Side-chain edits in a minibinder against a peptidase M41-like protein

The target, a peptidase M41-like protein from Phyllobacteriaceae (possibly one domain of it): MTKYNNTPLVFTARTKTDDNYEPSNWIRREILKPQYHEAGHAVVARLTGFRVEWVSIDPAFIDNNAIAIENMCTGFGPVCMTISSDRLNPIVNPIGGLPRRGIRTKEDRETIIGYVIHVLAGPYVEREIDSASFDRTVCERDFGQVAMILSLAEPNRSARKKLLNVAHRRLNKMLDDHWASIQNVARALHIHRTLFGHQIDAIMSGVELPEAA

The starting binder, 70 residues long: MIVLYRVLQRLLRHFESNDDDSDDEFDREAIRYAKRKLRIVEEYAEANGLDDPDGVTVTPEQAFAFLFSS

Here is the predicted structure of the unmutated complex.
């Protein structure tokens, strides 16, 4: 897989479609777009040092395990539950109310870039499997998370753009180098509907999961 | 437990106080995202019969996941 789309996906103006009908949702199910989107998040999270608790396309599991408040507005869409607060709080501290430290060290910078990369991985993977029908509006959560983290971590606009540019280039290389793992996780997610972190790690190590019972 | 609506309001005020550099796309998108999350909490409170979105409380980890989990 050597022909990734190099066009950045972040911070373009939201295109208003007048039709609230989502015809691409049917097409997305036919080629496993939700599974690929979430597999991108999960695989790239592991490559950038973030833990994945679980990833799921199962509405019942999500309803019982995610914050129900988000599900009211998303309709129990697929979720990749990453654990990132332990690595991010020292840099940005968004919940605690204390002044945020910002990026101070090389390690801080790598952590922020890694977060941005794994969040963008969902939309980037989805665009790769169906660029002609890609709908940016299904990825507004991912783009919002990137915008919020960069705004908290780095007050300088030019430096934020540099971080984003590094993230784009690294992500494109990771997708090229790890596409087989992404495919395997997406297919496993289709079969099992929910995967836990240890199962994702096993698949990335080349182990096939047993068939669903 | 923390009041999720107040965390979001504080974040929104922070991004809005990043003044008058109106061309900063990161702050504009962060403001949009925070406002969307505030609306979700308001809708949740209404759907659950709460008179005040301040009635929605979560753990700090749940608040973090609401904002930053992929």
């Amino acid at each position: 897989m050597t022909k990734y789309n190099n066009t950045p996906l972040v911070f373009t103006a939201r295109t208003k479609t007048d039709d609230n009908y989502e015809p691409s949702n049917w097409i997305r199910r036919e080629i496993l777009k939700p599974q690929y989107h979430e597999a991108g998040h999960a695989v790239v999270a592991r490559l950038t040092g973030f833990r994945v608790e679980w990833v799921s396309i199962d509405p019942a599991f999500i309803d019982n395990n995610a914050i129900a408040i988000e599900n009211m507005c998303t309709g129990f869409g697929p979720v990749c539950m990453t654990i990132s607060s332990d690595r991010l709080n020292p840099i940005v501290n968004p919940i605690g109310g204390l002044p945020r430290r910002g990026i101070r060290t090389k390690e801080d910078r790598e952590t922020i870039i890694g977060y941005v990369i794994h969040v963008l991985a969902g939309p980037y993977v989805e665009r790769e499997i169906d660029s002609a029908s890609f709908d940016r509006t299904v990825c507004e959560r991912d783009f919002g998370q990137v915008a919020m983290i960069l705004s908290l971590a780095e007050p300088n606009r030019s430096a934020r753009k540099k971080l984003l540019n590094v993230a784009h280039r690294r992500l494109n290389k990771m997708l090229d180098d790890h596409w087989a793992s992404i495919q395997n996780v997406a297919r496993a997610l289709h079969i099992h509907r929910t995967l836990f972190g240890h199962q994702i790690d096993a698949i990335m190590s080349g182990v096939e999961l047993p068939e669903a019972a | 437990m923390i009041v999720l609506y107040r965390v979001l309001q504080r974040l929104l005020r922070h991004f809005e106080s990043n003044d008058d550099d109106s061309d900063d796309e990161f702050d504009r998108e962060a403001i949009r995202y925070a406002k969307r999350k505030l609306r979700i909490v308001e809708e949740y409170a209404e759907a659950n019969g709460l008179d005040d979105p301040d009635g929605v409380t979560v753990t700090p980890e749940q608040a973090f996941a609401f904002l930053f989990s992929s």

The binder's three helices cover a largely helical site. Helix 2 runs from target R160, past M148, to I69 and M72. Helices 1 and 3 meet target P94 and I95, and the tail reaches a strand at target C80 and T82. All structures and binding effects here are computed, not measured.

1. With E43Q and V56A, the design ranks about level with the start. Both positions are peripheral: binder residue 43 still only grazes target M72, and A56 gives up a faint touch on target I69. The start remains the current lead.

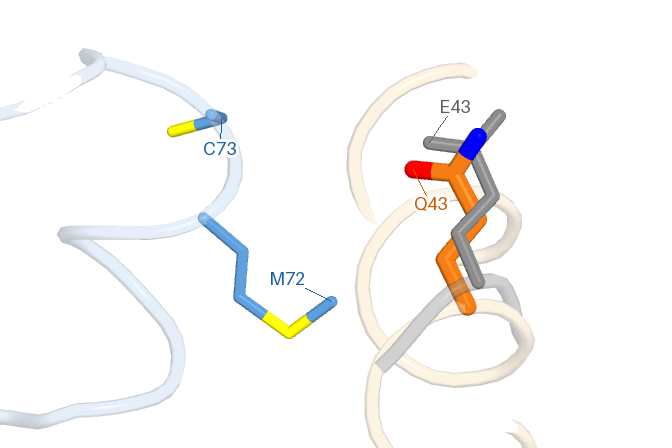
E43Q near target M72 and C73, with the old side chain gray, the new one orange and target residues blue. The close-ups each come from a single predicted structure, whose polar contacts are dashed; the description keeps to bonds found in a majority of the models.

2. E29D and Y44L make the modelled interface deteriorate sharply. The shorter D29 no longer reaches target F11. L44 keeps target I69 and M72 and adds C73, though it lacks tyrosine's broad ring. Binder F26 also loses its backbone hydrogen bond to target S151. Either edit could be responsible.

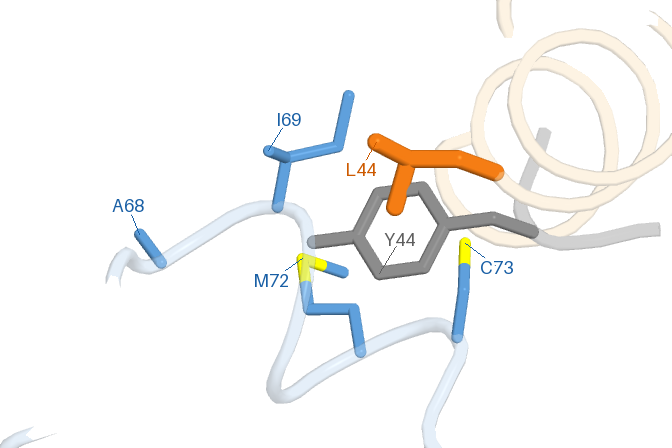
Y44L beside target A68, I69, M72 and C73.

3. The design with R10L and E29R ranks lower. Leucine cannot replace the hydrogen bond from binder R10 to the backbone of target I95. R29 gains a salt bridge to target E140 and packs on F143, G144 and A147, but also approaches the positive target R136. The lost bond or that repulsion may outweigh the gains.

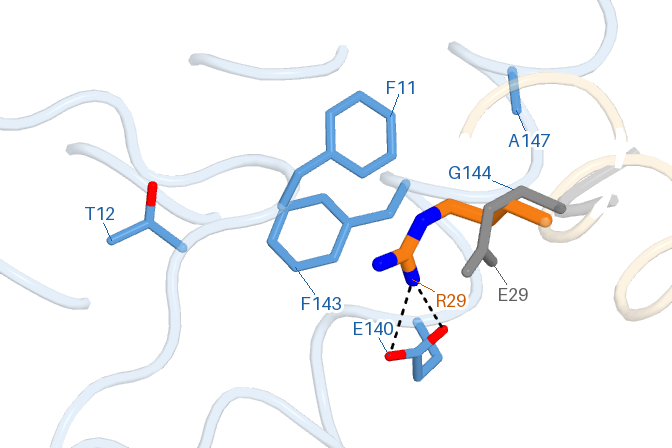
E29R with target F11, E140, F143, G144 and A147.

4. E61R and F64M underperform in silico. R61 trades a hydrogen bond with target S85 for a salt bridge with target E53. M64 holds on to target S85, P94 and I95 but loses S84, L88 and N89, so a flexible chain may fill this pocket less well than a ring.

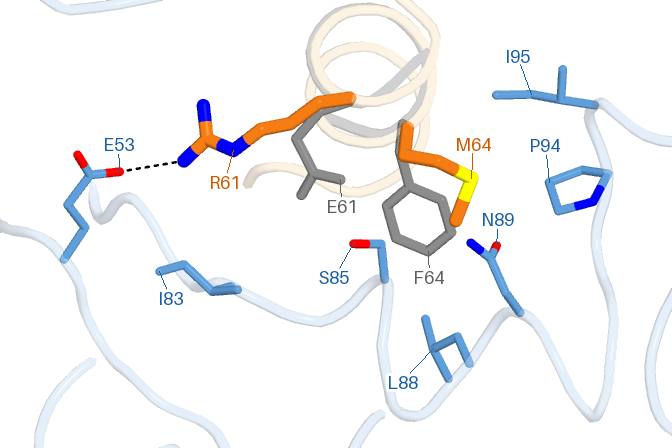
F64M and E61R among target E53, S85, L88, N89, P94 and I95.

5. Combining E29S with V41A gives weaker predicted binding. S29 still contacts target F11, while A41 only brushes target I69, where valine sits snugly. Thinner hydrophobic packing is a plausible cause, though binder F26 again loses its bond to target S151.

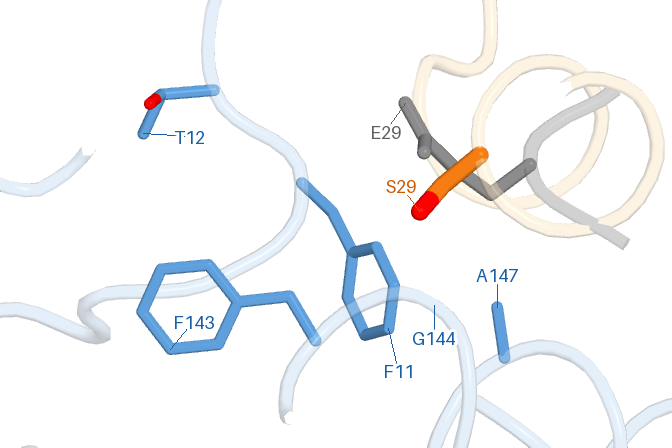
E29S near target F11, F143, G144 and A147.

6. The modelled interface deteriorates with F26Y and Y44K. Y26 retains target F11 and L164 but leaves L150, S151, R160 and K161, perhaps because the added hydroxyl fits poorly. K44 only skims the nonpolar patch at target I69 and M72 that tyrosine covers.

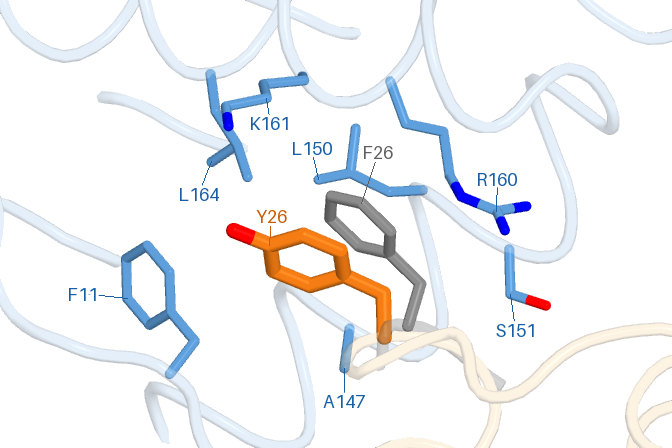
F26Y with target F11, L150, S151, R160, K161 and L164.

7. F26I with S70N is predicted to bind more tightly. I26 gives up target K161 and the backbone bond to S151, but now packs against target A147 and S151 while keeping L150. A compact, branched side chain may sit closer to this helix. N70 preserves the backbone hydrogen bond to target C80 and loses contact with H41. The pair is carried forward into the current lead, with neither edit tested alone.

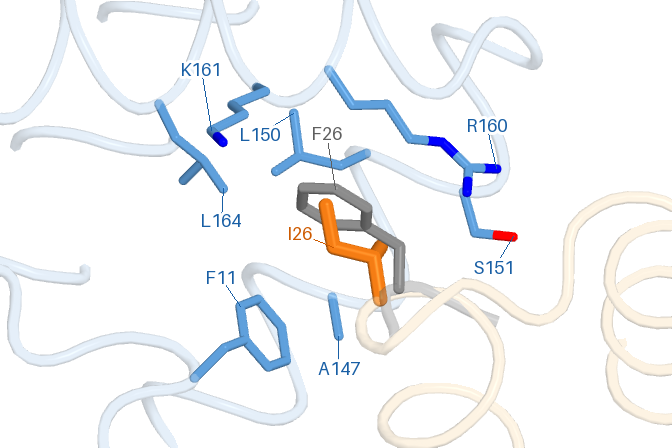
F26I with target F11, A147, L150, S151, R160 and L164.

8. K37R and S69Q leave the ranking essentially unchanged. Like lysine, R37 forms a salt bridge with target E70 while lying near the positive target R141. Q69 shifts its hydrogen bond from the backbone of target T82 to that of C80 and adds packing on M81. Both are largely like-for-like exchanges, and neither is kept.

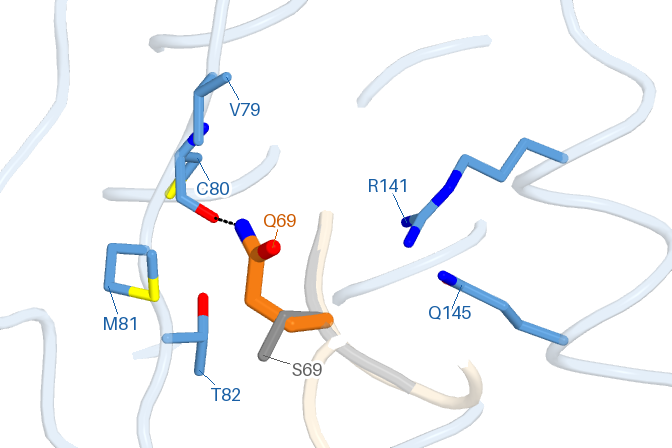
S69Q beside target C80, M81, T82, R141 and Q145.

9. I2H plus E43W ranks alongside the current lead, which stays. H2 makes firmer contact with target I95, to no evident benefit. Even the large W43 only grazes target M72, suggesting that this position offers little to grip.

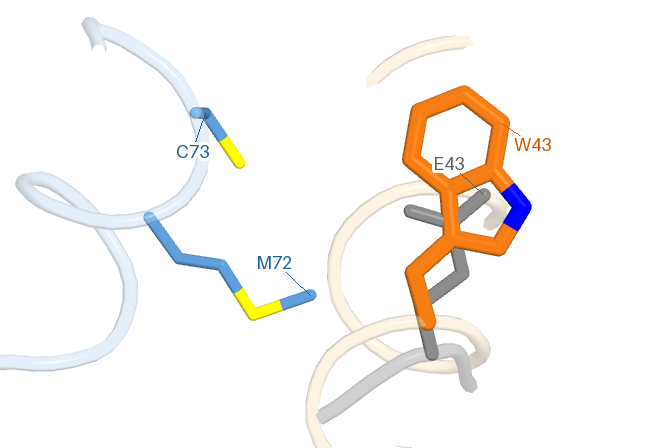
E43W near target M72 and C73.

10. With A30T and K37R, the modelled interface improves. T30 keeps alanine's packing on target A147 and M148, and its hydroxyl adds hydrogen bonds to the A147 backbone and to S151. R37 retains the bridge to target E70. Nearby, binder D27 gains a salt bridge with target R157, and binder R36 bonds to the target E140 backbone. K37R appears in neutral design 8, which hints at threonine without isolating it. Both edits join the current lead.

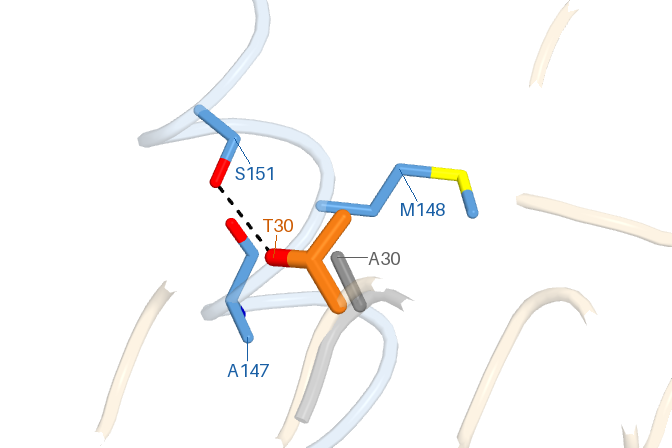
A30T against target A147, M148 and S151.

11. T30L and R36S together rank lower. L30 still packs on target A147, M148 and S151, but has no hydroxyl for hydrogen bonding. S36 loses all of arginine's contacts with target E140, although binder R32 moves in on that residue. Polar contacts thus disappear at both positions.

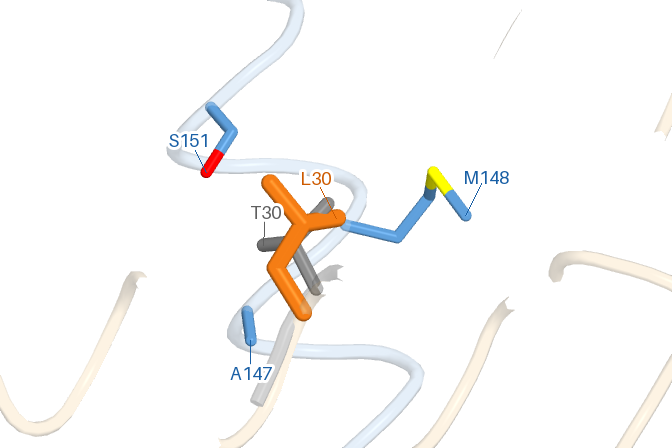
T30L against target A147, M148 and S151.

12. The L11P and S22I design is predicted to bind more weakly. I22 cannot make serine's hydrogen bond to target R157. P11 touches target M148, but binder F15, a turn away, loses its hold on target M148, S151 and L152. Proline may be distorting helix 1.

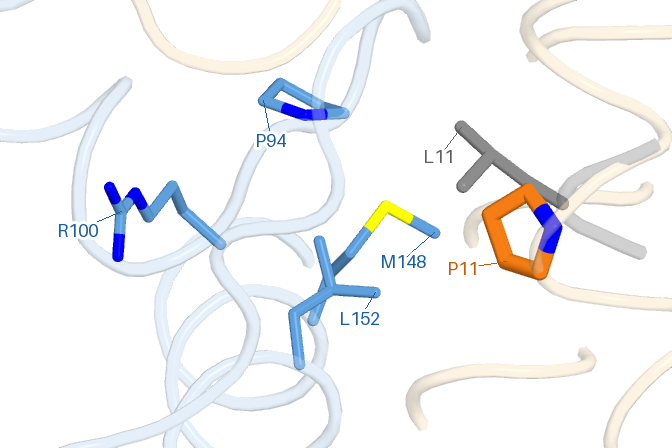
L11P near target P94, R100, M148 and L152.

13. R36S paired with S69Q makes no clear difference in silico, and neither is adopted. S36 again lets go of target E140, and binder R32 takes over with a salt bridge. Q69 keeps serine's hydrogen bonds and adds packing on target M81. That R36S is tolerated here points toward T30L as the likelier problem in design 11.

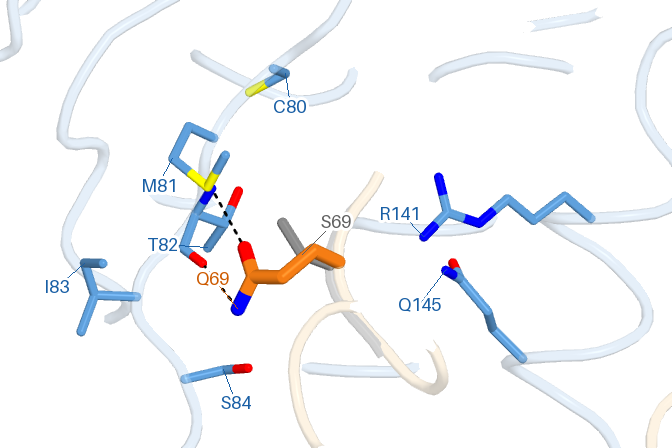
S69Q with target M81, T82, R141 and Q145.

14. T30L with R36E underperforms the current lead. L30 once more packs without threonine's hydrogen bonds, and E36, now sharing the charge of target E140, makes no lasting contact. Binder F64 also slips off target P94 and I95. The result fits a role for the hydroxyl, though the charge reversal may contribute.

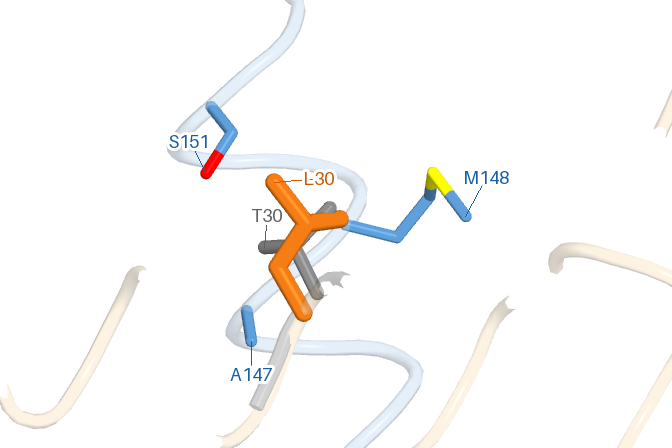
T30L beside target A147, M148 and S151.

15. Predicted binding weakens with D24E and A63R. E24 keeps the salt bridge to target R160 and extends to K161, so its contacts show no obvious fault. R63 shifts from target I95 to P94, while binder F64 loses target I95 and binder L67 loses target M148. A long, charged side chain may unsettle helix 3 on this hydrophobic surface.

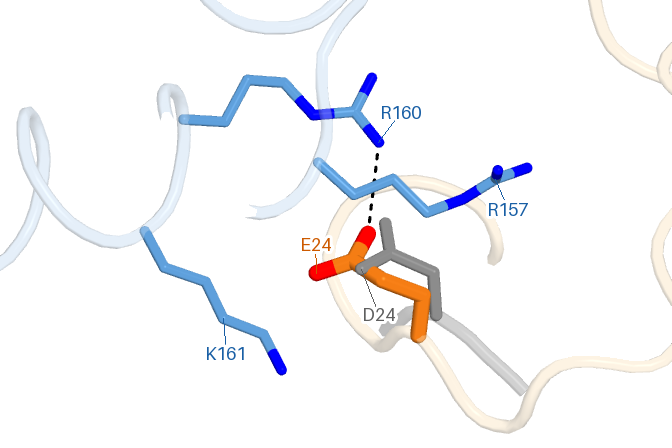
D24E with target R157, R160 and K161.

16. The design carrying E25T and V41P ranks far lower. Binder residue 25 has no stable target contact before or after. P41 loses valine's contact with target I69, and bonds from binder R36 and R37 to target E140 and E70 break. Proline lacks the backbone NH a helix needs, so disruption of helix 2 is a likely explanation.

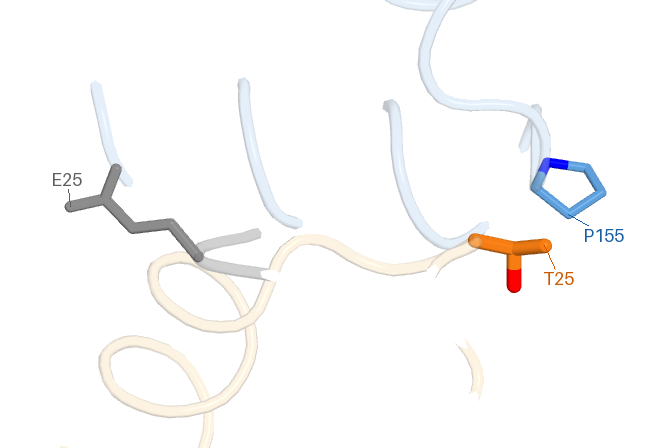
E25T near target P155, with the old binder overlaid on the new pose.

The best overall is design 10, carrying F26I, A30T, K37R and S70N. It ranks far above the start, with a confidently predicted interface.

Its sequence: MIVLYRVLQRLLRHFESNDDDSDDEIDRETIRYAKRRLRIVEEYAEANGLDDPDGVTVTPEQAFAFLFSN

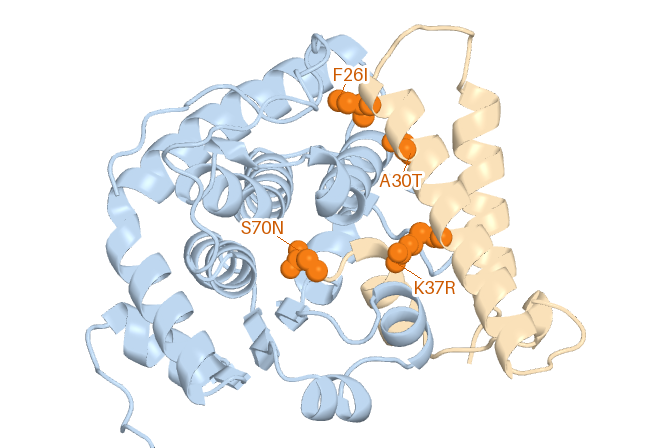
The final complex, with the target pale blue, the binder pale orange and side chains that differ from the start as orange spheres.

Since every design changes two residues, single-position preferences are inferences. Along the target helix bearing A147 to S151, the predictions favor a compact hydrophobe at binder position 26 and a small hydrogen-bonding side chain at 30, flanked by binder F15 and Y33. They favor retaining binder V41 and Y44 over target I69 and M72, and the aromatic binder F64 and F68 around target P94, with a small residue at 63.

Around that core, the best model places binder aspartates 20, 24 and 27 against target R157 and R160, and a positive residue at 37 against target E70. Binder positions 2, 43, 56 and 69 appear tolerant, and R36 looks replaceable by serine. The predictions argue against prolines in the helices, leucine at 30, and swaps that thin the packing at 41 or 64.